Editing a minibinder against Trichoplax serotonin N-acetyltransferase

This site on serotonin N-acetyltransferase from Trichoplax presents two kinds of chemistry side by side. Two glycine-containing loops expose polar backbone groups, while nearby helices offer aromatic rings, a methionine, a glutamine and a lysine. A binder has to cover nonpolar surface without leaving buried polar groups unpaired.

Target sequence: MEPIHVQGLYKAIIRQITEEDFDIVCQTEQKSFPEGEPASAKQLRDRFNAAKELFLVFVIDGEVIGHICGTRSNDDLLTFQSMYEHIPGGKYLCIHSVCIHEKFQRKGIASVMVNHYTAYIKQNFPDIVLINLVAHDYLISFYEKVGFQCVGSSSVNFGKLPWYNIQMKLQ

Starting binder, 77 residues: MTEDELIEYYREILRRMGGDPDKPVPSYIDPNASEEQIAGSLKYEMANNAEKYGKSPGEAIRIVERALEKLRRKRAQ

All structures and binding changes here come from computation, and none is measured at the bench.

The binder starts with its second helix across the site, flanked by a loop near target E35 and by its third helix near target F80 and Y84. Every edit is to the binder, and each candidate is built from and compared with the reference, the best design so far.

The first candidate, Y28W/Q37R, is predicted to bind better. In the binder loop, the larger W28 ring still lies against target E35 and G36 and also reaches G159. On the second helix, R37 trades hydrogen bonds to the target backbone for one to target N157, and adds packing against P162. Binder Y44 gains contact with target Y84, while binder S27 loses its hydrogen bond to target E35. Wider coverage may explain the gain, though neither edit is isolated. Both enter the reference.

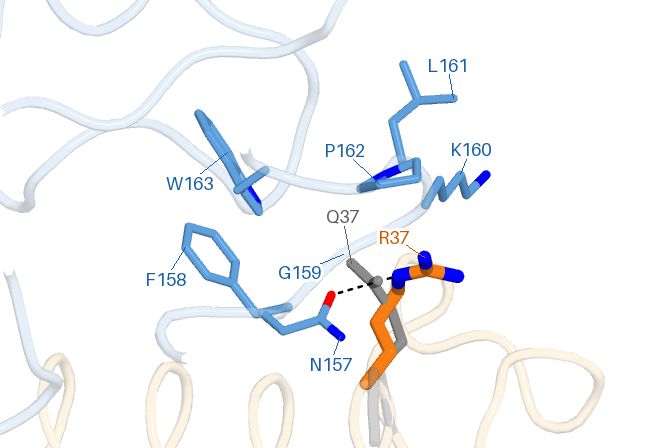
Q37R beside target N157 to W163, with the old side chain gray, the new one orange and target residues blue. Here and below, any dashes link polar atoms that lie close in one sampled model; the discussion ignores those that don't recur across predictions.

E51Q is predicted to be strongly deleterious. E51, on the second helix, rests against target K42 and forms a salt bridge with it in the starting design. With glutamine, the binder cannot be placed reliably. Since the two side chains are similar in shape, the lost negative charge is the likely cause.

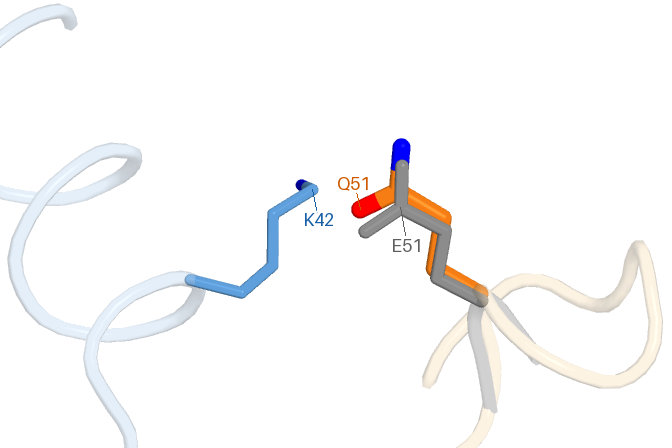
E51Q, overlaid on the reference pose, with target K42.

For N48V, the predicted effect is large and negative. N48, on the same helix, packs against target Y84 and hydrogen-bonds to it, whereas valine only grazes target S40, Q43 and Y84. A short, branched hydrocarbon probably lacks the reach and polarity needed here.

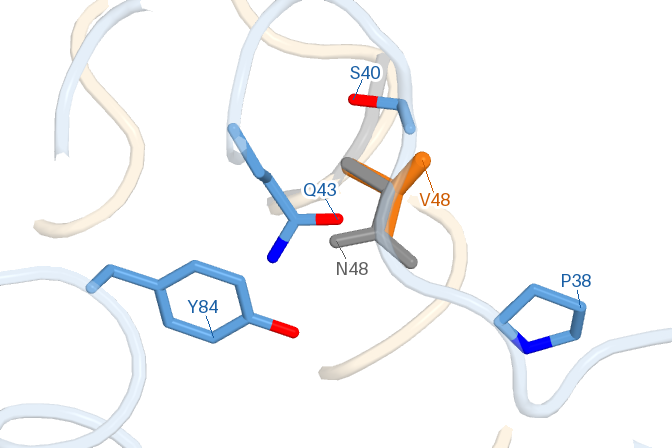
N48V among target P38, S40, Q43 and Y84.

Y44N is predicted to bind far worse. From the middle of the second helix, Y44 hydrogen-bonds to the backbone of target E37 and P38 and packs against E37, M83, Y84 and F158. Asparagine finds new hydrogen bonds to target G36 and Y84 but retains only the F158 packing. The new bonds apparently cannot make up for the ring.

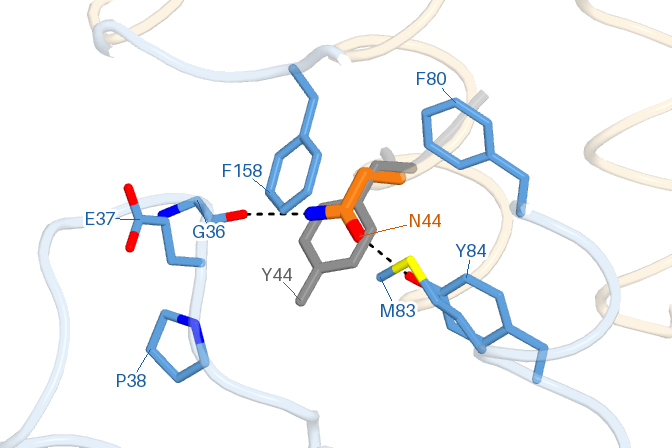
Y44N with target G36 to P38, F80, M83, Y84 and F158.

R37K is predicted to be neutral, so arginine stays. Lysine keeps the hydrogen bond to target N157 and the packing along N157 to G159, exchanging P162 contact for hydrogen bonds to the loop backbone. Either long side chain seems to suit this loop.

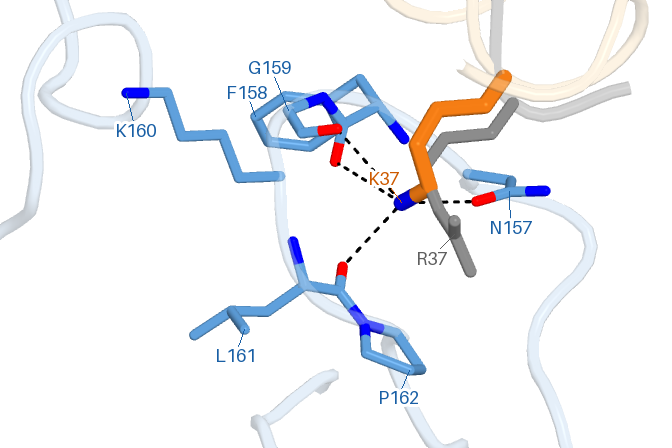
R37K alongside target N157 to P162.

The pair E36L/P57S has a negative predicted effect. Position 36 on the second helix only brushes target N157 before and after, and position 57 on the third still packs against target Y84. The contacts do not explain the loss or show which edit causes it.

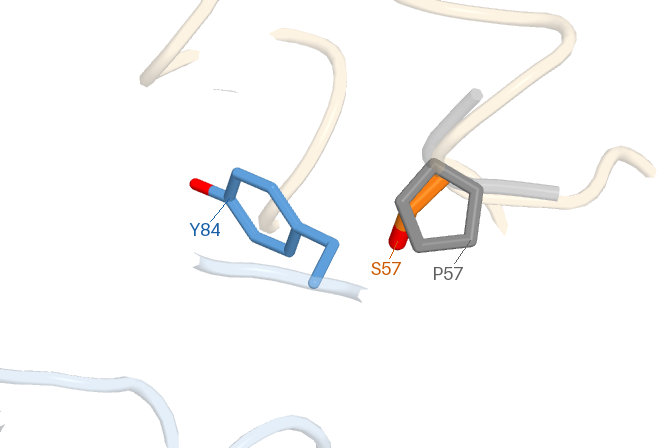
P57S next to target Y84.

With K43E, predicted binding is much worse. K43 on the second helix lies against target F80, which glutamate scarcely reaches. Binder I61 also loses its packing on target F80, and binder N48 its packing on target Y84, despite a new backbone hydrogen bond to target S40. Lysine's long, positively tipped chain plausibly suits an aromatic ring better than a carboxylate does.

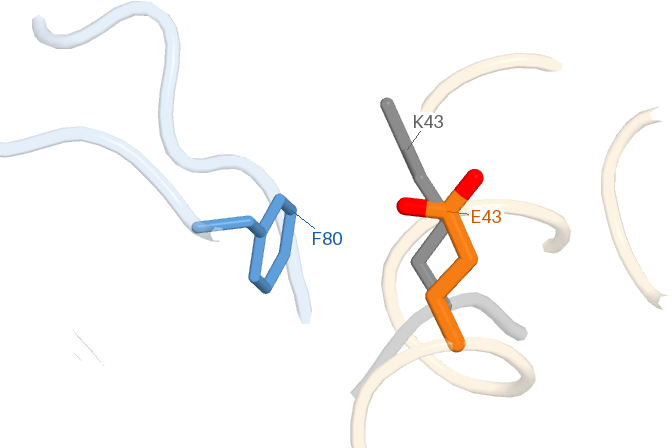
K43E beside target F80.

W28Y/I61Y is predicted to be highly deleterious. Restoring tyrosine at 28 removes contact with target G159, and Y61 on the third helix keeps target F80 but loses Y84. Binder K43 leaves target F80, while binder Y44 and N48 exchange contacts with target Y84 for ones with P38 and S40. A bulky ring at 61 may disturb the fit, but the reversion could also contribute.

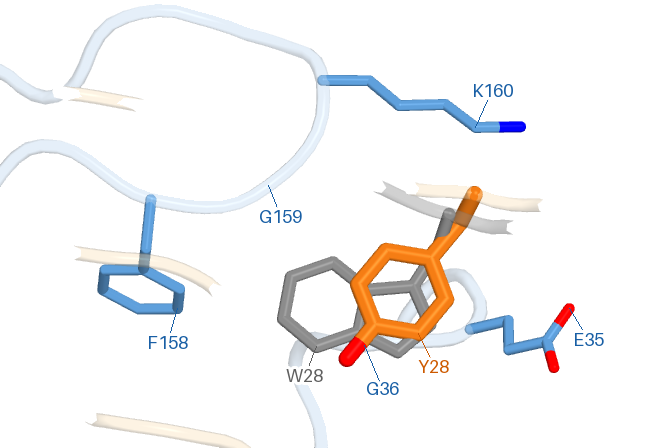
W28Y with target E35, G36 and F158 to K160.

Candidate E51V is predicted to bind far worse. Where glutamate meets target K42, valine leaves the complex without a dependable arrangement. Both a polar and a nonpolar uncharged replacement fare badly, which supports a role for the charge.

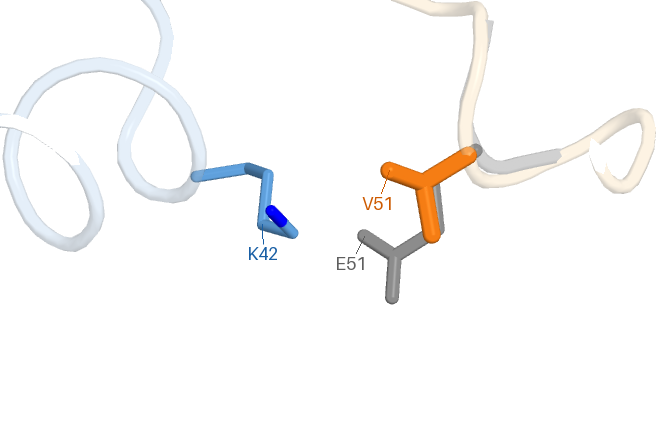
E51V, superimposed on the reference pose, near target K42.

N48Q leaves predicted binding about the same and is not kept. Glutamine still packs against target Y84 but hydrogen-bonds to S40 instead. Set beside the valine result, this suggests that having a polar group matters more than which partner it finds.

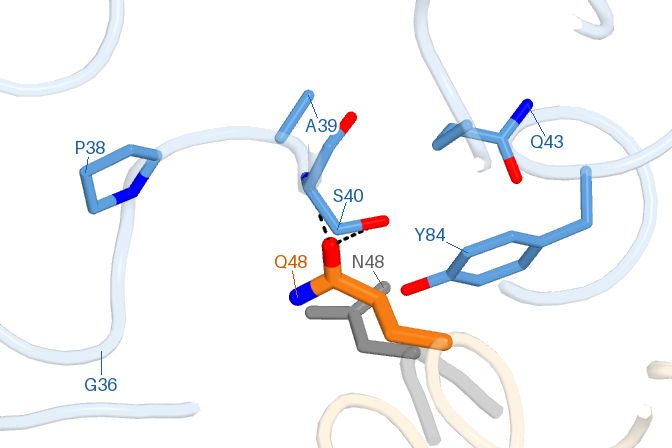
N48Q with target G36, P38 to S40, Q43 and Y84.

The predicted effect of S27R/G40I is strongly negative. In the reference, loop residue S27 skims target E35, and G40 on the second helix skims target F80, N157 and F158. The candidate has no trustworthy pose. Isoleucine may crowd a close approach that glycine allows, although the arginine cannot be ruled out.

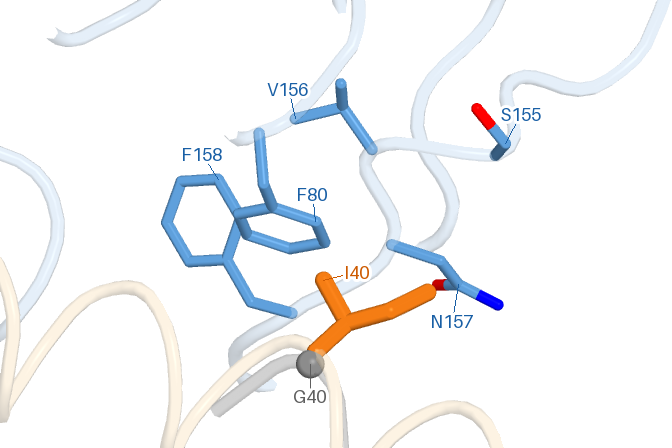
G40I, overlaid on the reference pose, with target F80 and S155 to F158.

R37M is predicted to be neutral, and the reference stands. Methionine loses the hydrogen bond to target N157 but packs along N157 to G159 and against L161, while binder E36 picks up a hydrogen bond to target N157. Positive charge at 37 therefore appears dispensable.

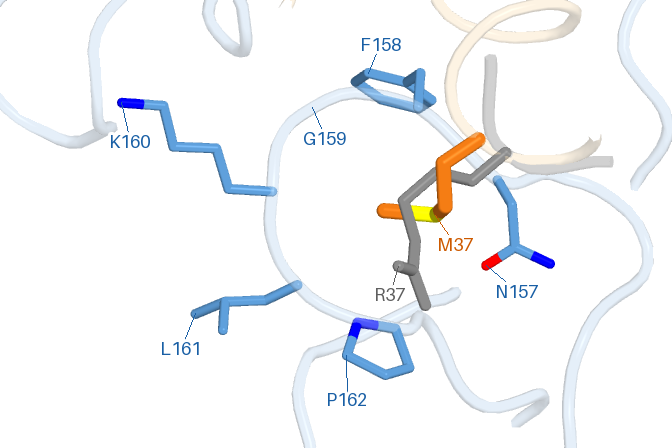
R37M beside target N157 to P162.

A47I is predicted to be beneficial. Alanine on the second helix touches only target Y84, whereas isoleucine spans Q43, F80 and Y84. Binder N48 switches from target Y84 to S40, and binder Y44 also gives up its Y84 packing. The larger hydrophobic side chain probably fills spare room beside the aromatic pair. This candidate becomes the reference.

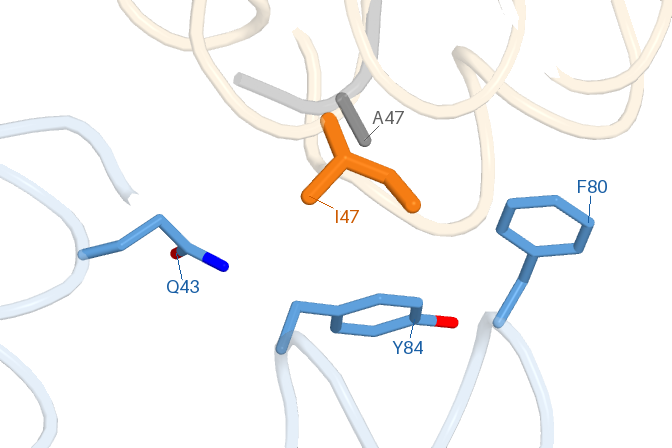
A47I with target Q43, F80 and Y84.

For A39V, the predicted effect is positive, and the edit is carried forward. Neither alanine nor valine at this second-helix position makes lasting contact with the target, so the interface offers no explanation.

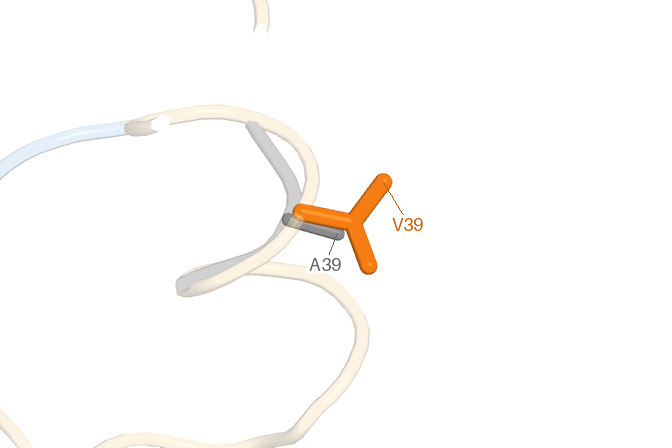
A39V on the binder, with no target residue near enough to draw.

R37N/I61E is predicted to bind worse. Asparagine hydrogen-bonds to the backbone of target G159 but packs only against N157, giving up the packing on F158 and G159. E61 replaces nonpolar contact with target Y84 by a hydrogen bond. Binder E36 gains packing on target N157, and binder I47 loses target Q43. Reduced packing at either edited position could account for the decline.

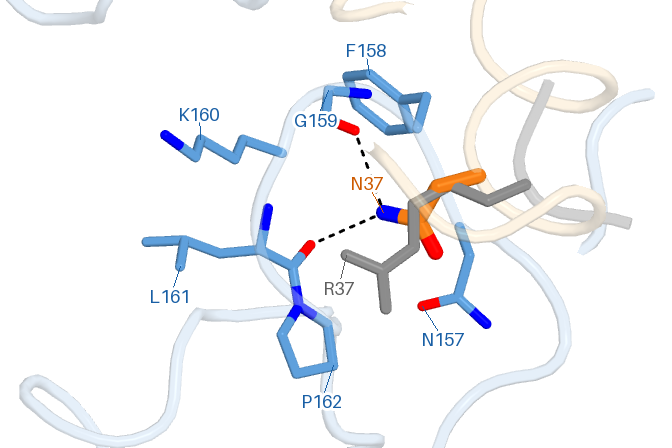
R37N alongside target N157 to P162.

G40L is predicted to be severely deleterious. Glycine lightly touches target F80, N157 and F158, and with leucine no reliable binding pose emerges. This single edit strengthens the inference that a bulky side chain has no room here.

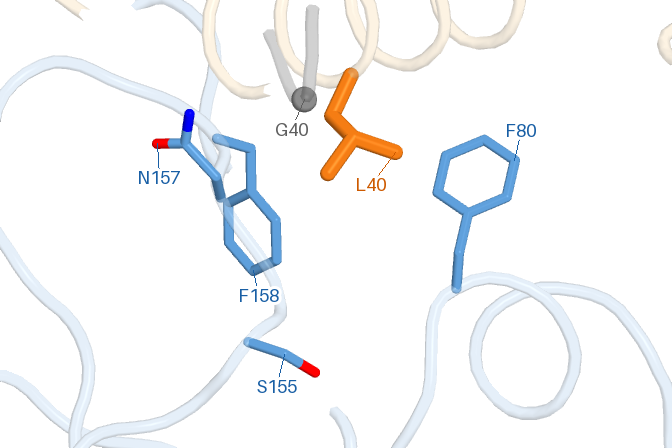
G40L, placed on the reference pose, with target F80, S155, N157 and F158.

With Y44I/G58E, the design is predicted to bind worse. I44 packs against target F80 and F158 but loses tyrosine's contacts with G36, E37 and M83, including the backbone hydrogen bond. Binder I47 and N48 shed contacts too, although binder R37 gains target K160. Position 58 on the third helix remains marginal to target Y84, making the lost tyrosine the likelier, though unisolated, cause.

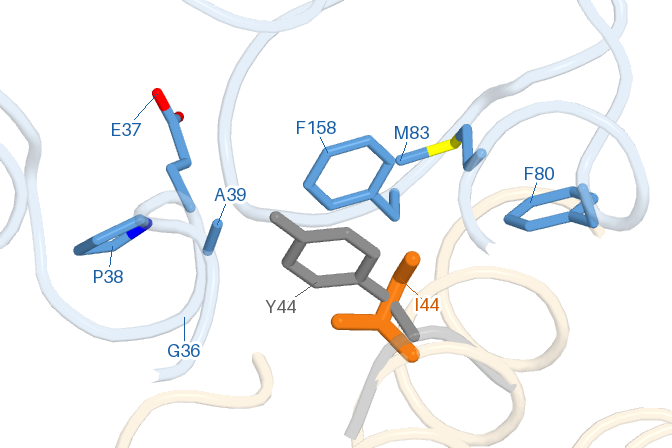
Y44I with target G36 to A39, F80, M83 and F158.

The best design overall carries Y28W/Q37R/A39V/A47I. It is predicted to bind far better than the start, with a confidently modelled interface.

Final sequence: MTEDELIEYYREILRRMGGDPDKPVPSWIDPNASEERIVGSLKYEMINNAEKYGKSPGEAIRIVERALEKLRRKRAQ

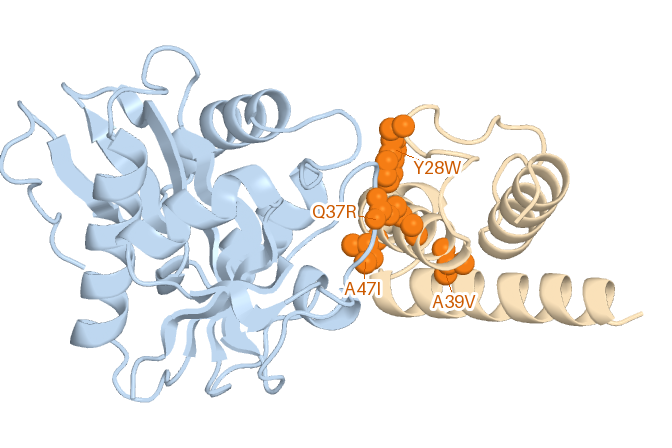
The final complex, with the target pale blue, the binder pale orange and side chains that differ from the start as orange spheres.

The predictions favor a binder whose second helix carries most of the interface. Tyrosine at 44 joins packing on target M83 and F158 to a hydrogen bond with the E37 backbone. Glycine at 40 appears to allow a close approach, lysine at 43 lies on target F80, and glutamate at 51 meets target K42. Isoleucine at 47 covers target F80 and Y84, with binder P57 and I61 also against Y84. Position 48 accepts either amide side chain, and 37 accepts a long one, whether arginine, lysine or methionine. Tryptophan at 28 is favored only on evidence from paired edits, and valine at 39 helps for no visible reason.

The predictions argue against bulk at 40, an acid at 43, a smaller nonaromatic residue at 44, valine at 48 and loss of the negative charge at 51.